Researcher: The target is UPF0179 protein C0200_04860, from the TACK group.

Target sequence: MKKPTYISCLLSSHMSERIILVPSYLAHQDESFIFISSASECNKCKHRPACVEGLMPGRVYRIIEVREKTFECSVHGEVKPVKITMSDLRAALPEKIAIEGALVNFPSIKCNDMRKRMYDLCNPPGIKPGDRVLIKKIEGVLGEYEGERLVLCVIRPY

Starting binder: EITVEALELDDLIELLIVSQGGFAKRVKIDKNGKLVENQKLDKKLLKKIVKKLKKKKGKSKRVRFTIN

Modeller: Every structure and outcome here is predicted, and none comes from measurement.

Researcher: What does the binder mutation L41F do in the first round?

Modeller: It is predicted to improve binding and is kept. Leucine in this loop has no steady target contact, whereas phenylalanine rests against target Y25, plausibly a favorable pairing of aromatic rings.

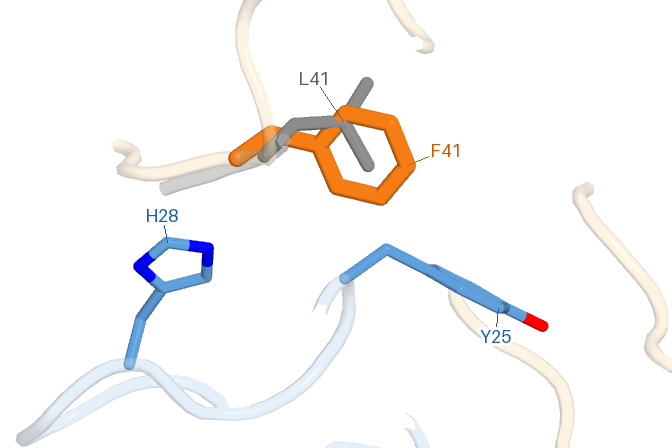
L41F near target Y25 and H28, with the old binder laid onto the new pose, the old side chain gray, the new orange and target residues blue. Dashes in these pictures mark polar contacts in a single prediction; only those that persist from model to model count as bonds in the text.

Researcher: And K40R, next door?

Modeller: Predicted binding is about the same as for the best design so far, so K40 stays. Arginine still touches target H28, but the hydrogen bond to target E31 disappears. New contacts from binder D10 and D11 may compensate.

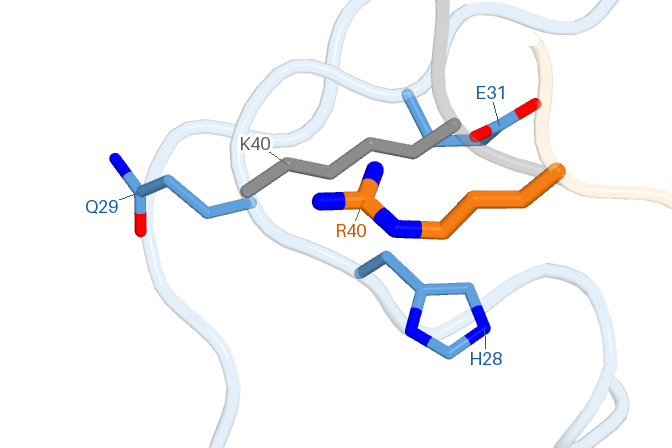
K40R beside target H28, Q29 and E31.

Researcher: What about F23Y, A24V and R26K together?

Modeller: They leave predicted binding essentially unchanged and are dropped. All lie in the binder's third strand. Tyrosine keeps phenylalanine's packing and adds a hydrogen bond to the backbone of target L21. Valine retains alanine's contacts with target I34 and I36, while either residue at 26 only grazes the target.

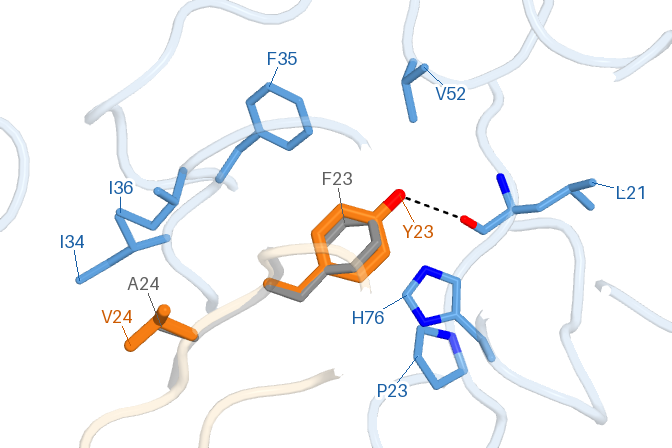
F23Y and A24V among target L21, P23, I34, F35 and I36.

Researcher: How do D10L, I17S and D42Q fare?

Modeller: This variant is far less likely to bind, by the model, and is discarded. Beforehand, binder D10 brushes target R115, binder I17 brushes target Y25, and binder D42 contacts target Y25 and H28. Afterwards the binder cannot be placed reliably, so contacts cannot identify the culprit.

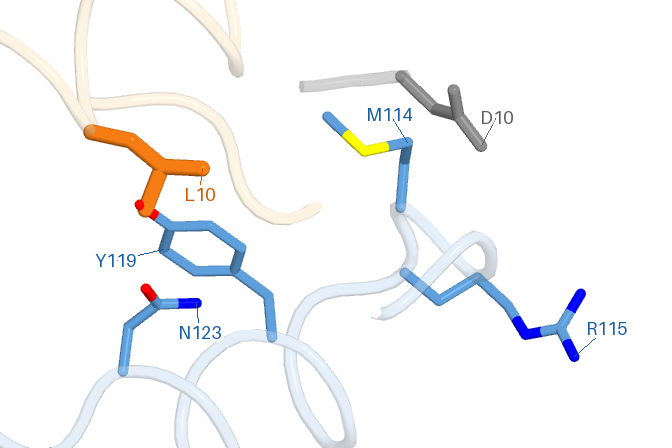
D10L near target M114, R115 and Y119, with the variant laid onto the earlier design's pose.

Researcher: What happens with S19D, in the second strand?

Modeller: Predicted binding is stronger, and D19 carries forward. Serine hardly reaches target Y25 and H76, while aspartate lies against Y25 and hydrogen-bonds to it. A carboxylate is a good acceptor for a tyrosine hydroxyl, which may explain the gain.

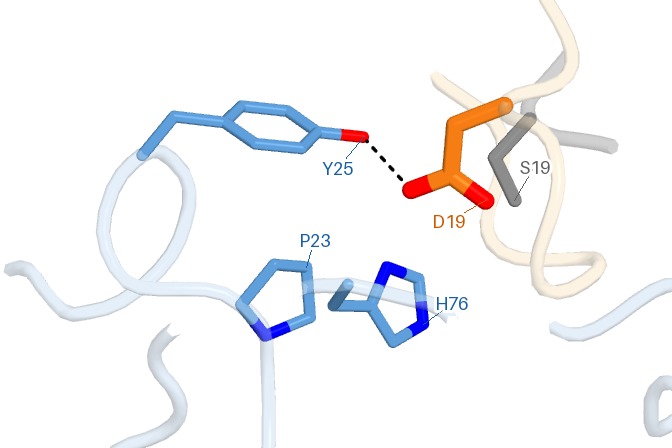
S19D with target P23, Y25 and H76.

Researcher: And L9I with E14Q?

Modeller: The pair is expected to help, and both are kept. In the first strand, isoleucine preserves contact with target M114 and Y119 and adds R115. In the second, glutamine removes a negative charge near target D120, probably easing repulsion. Either mutation could be responsible.

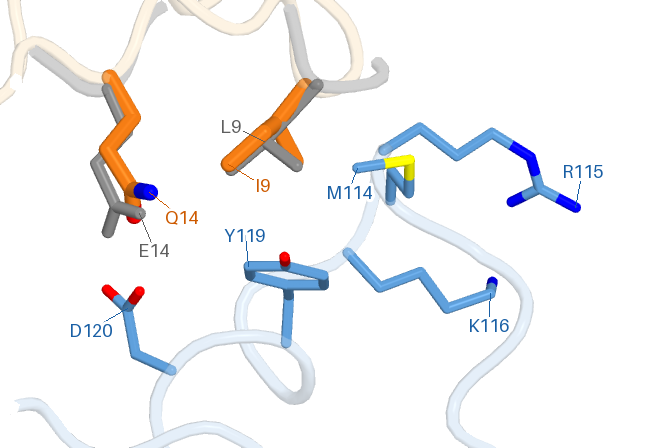
L9I and E14Q facing target M114, R115, Y119 and D120.

Researcher: What does K25G do?

Modeller: It makes a much poorer predicted binder, so K25 stays. Lysine forms a salt bridge with target E31, hydrogen-bonds to the backbone of target S32 and touches target F33. Glycine loses all of this and may also loosen the third strand.

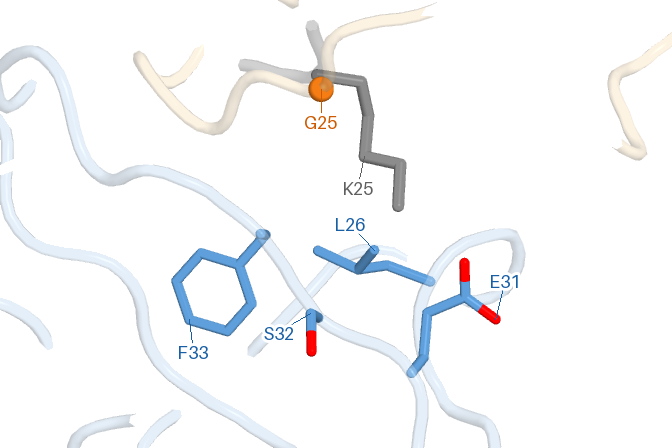
K25G opposite target L26, E31, S32 and F33.

Researcher: How about D19W?

Modeller: It is predicted to impair binding severely and is rejected. Like aspartate, tryptophan touches and hydrogen-bonds to target Y25, so those contacts don't explain the drop. Its bulk may disturb neighboring binder Q20, which trades a hydrogen bond with target V75 for one with H76.

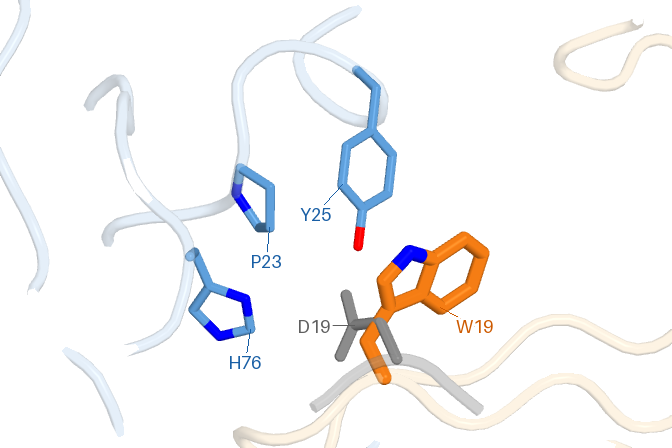
D19W beside target P23, Y25 and H76.

Researcher: What comes of I9D with R26Q?

Modeller: Predicted binding is weaker, and neither is kept. Aspartate gives up isoleucine's packing against target M114, R115 and Y119. Binder R26 by now forms a salt bridge with target D120 and a hydrogen bond to the backbone of target N123, and glutamine makes neither. This round cannot separate the two losses.

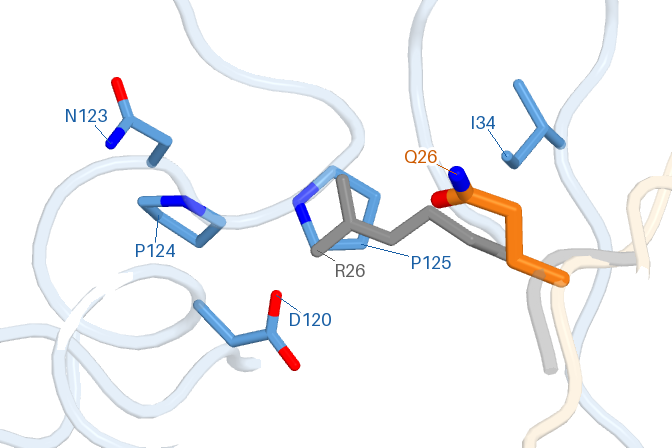
R26Q near target I34, D120, N123 and P125.

Researcher: And E8R with R26A?

Modeller: Predicted binding holds about level, and the pair is set aside. Position 8 has no steady target contact either way. Alanine also loses arginine's polar contacts, which suggests that they are dispensable and that I9D is the likelier problem in the previous round.

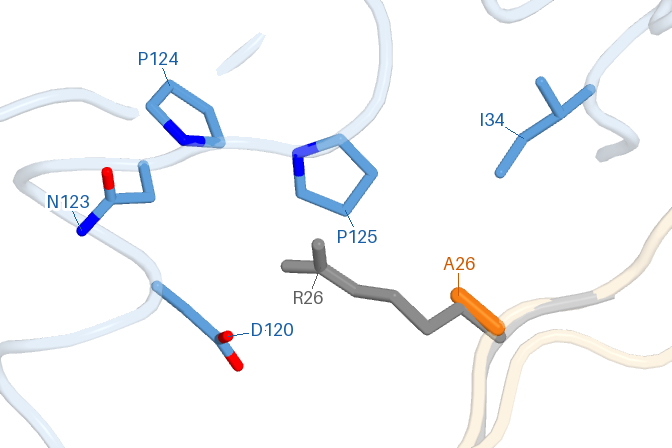
R26A near target I34, D120, N123 and P125.

Researcher: What about D19V?

Modeller: It is expected to hurt badly, so D19 remains. Valine still touches target Y25 but cannot hydrogen-bond through its side chain. Since tryptophan keeps such a bond and also fares poorly, aspartate's small size and charge may matter together.

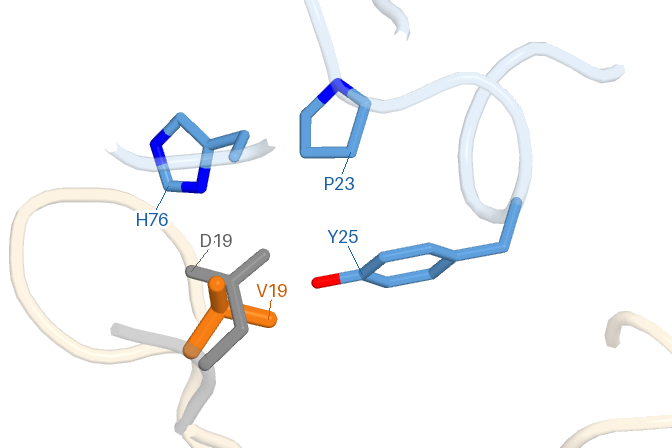
D19V with target P23, Y25 and H76.

Researcher: How does I9M compare?

Modeller: It is a comparable predicted binder, and I9 stays. Methionine misses target R115 but still covers M114 and Y119, so this patch seems to accept various hydrophobic side chains.

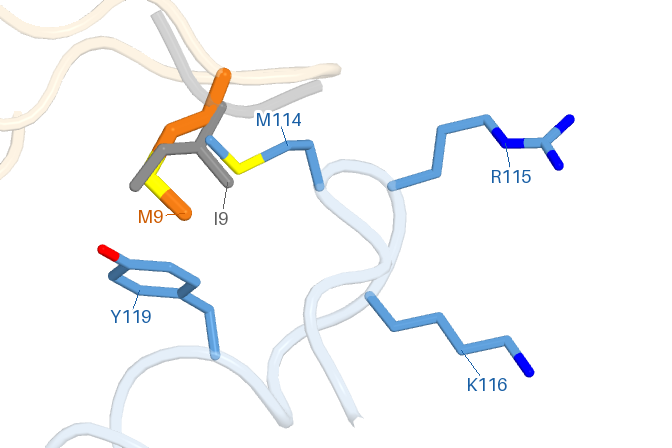
I9M facing target M114, R115, K116 and Y119.

Researcher: And L7F, on the same strand?

Modeller: Predicted binding hardly moves, so L7 is retained. Leucine lies against target M114, while phenylalanine only skims target Y119. The larger ring apparently adds nothing useful.

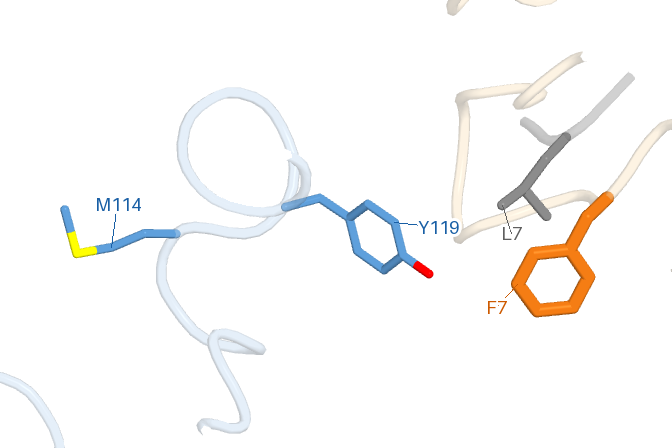
L7F beside target M114 and Y119.

Researcher: What do K28Y, Q39R and K59S do together?

Modeller: They give a better predicted binder, which becomes the best design so far. At 28, in the third strand, tyrosine replaces a salt bridge to target D120 with a hydrogen bond and packs against target K116 and D120. Binder E37 also gains a salt bridge to K116. Loop positions 39 and 59 have no steady target contact before or after, so K28Y is the likeliest contributor, though it is not isolated.

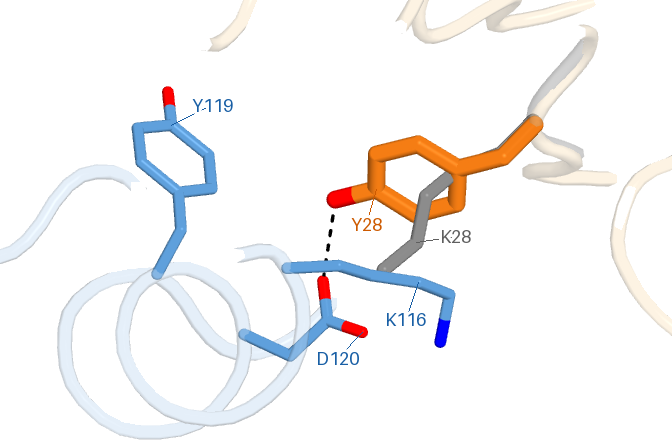
K28Y with target K116, Y119 and D120.

Researcher: What about G21R?

Modeller: Predicted binding is far weaker, so G21 stays. This loop glycine sits lightly against target S37, S38, A39, V75 and H76. Arginine reaches target P23 and hydrogen-bonds to H76, but binder Q20 loses target V75 and binder F23 loses H76. The long side chain probably crowds its neighbors.

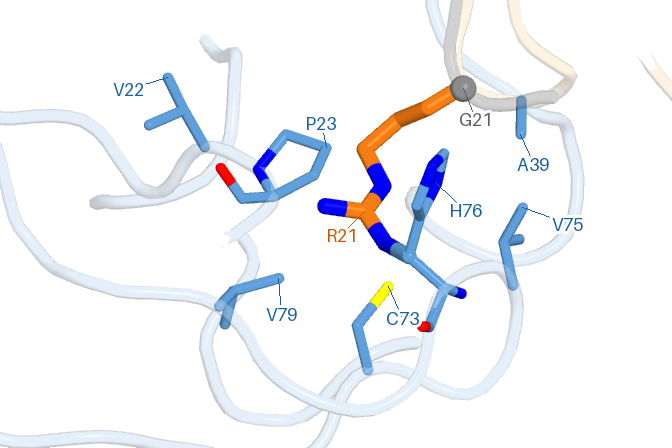
G21R among target P23, A39, V75 and H76.

Researcher: And A24N?

Modeller: It is predicted to impair binding greatly and is dropped. Backbone pairing with target I34 and packing against target I36 both persist, so the local contacts offer little explanation. Since valine is tolerated in an earlier combination, the cost may come from placing a polar amide against two isoleucines.

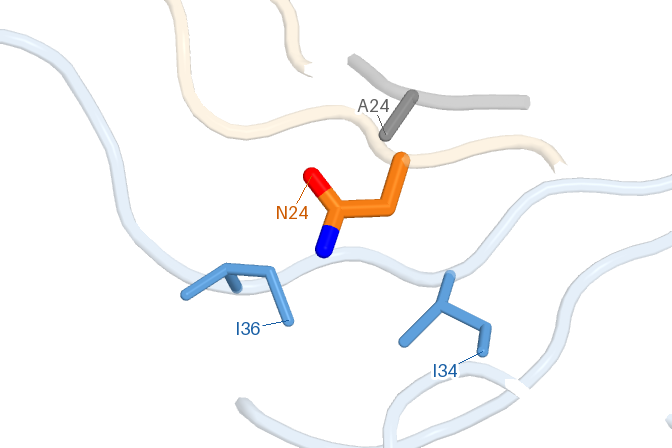
A24N opposite target I34 and I36.

Researcher: What does F23Y do alone?

Modeller: It is expected to make no real difference, and F23 stays. Both rings nestle among target V22, P23, L26, F33, F35 and H76. Tyrosine also touches target V52 and hydrogen-bonds to the backbone of target L21, perhaps only repaying the cost of burying its hydroxyl.

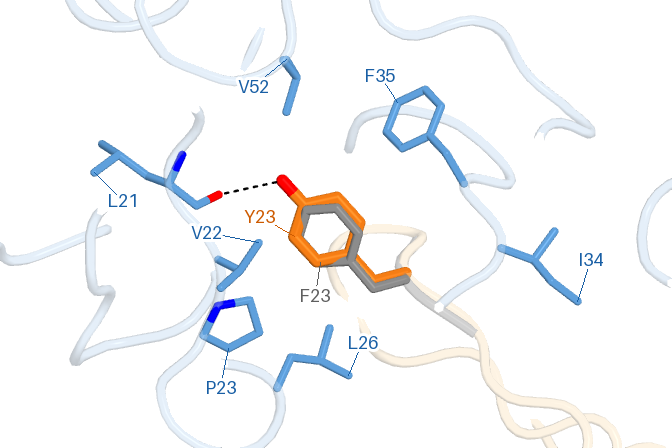
F23Y among target L21, V22, P23, L26, F35 and V52.

Researcher: Which design is best overall?

Modeller: The one carrying L9I, E14Q, S19D, K28Y, Q39R, L41F and K59S. Its predicted binding is far stronger than the starting binder's, and its interface is modelled with confidence.

Final binder: EITVEALEIDDLIQLLIVDQGGFAKRVYIDKNGKLVENRKFDKKLLKKIVKKLKKKKGSSKRVRFTIN

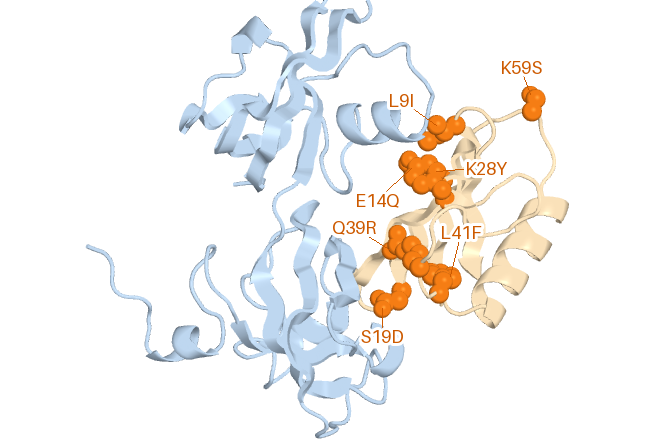
The final complex, with the target pale blue, the binder pale orange and side chains that differ from the start as orange spheres.

Researcher: What does this target want from a binder?

Modeller: The predictions favor a strand that pairs with the backbone of target I34 and I36 through binder A24 and G22. Along it, they favor an aromatic ring at 23 for the hydrophobic pocket, a small nonpolar residue at 24, lysine at 25 facing target E31, and probably tyrosine at 28 against target K116 and D120. Around that strand, they prefer aspartate at 19 for target Y25, glycine at 21, a hydrophobic residue at 9 for target M114 and Y119, and perhaps a neutral one at 14.

They argue against tryptophan or valine at 19, bulk at 21, a polar amide at 24, glycine at 25 and probably a negative charge at 9. Extra hydrogen bonds alone, as at 21 and 23, do not ensure stronger predicted binding.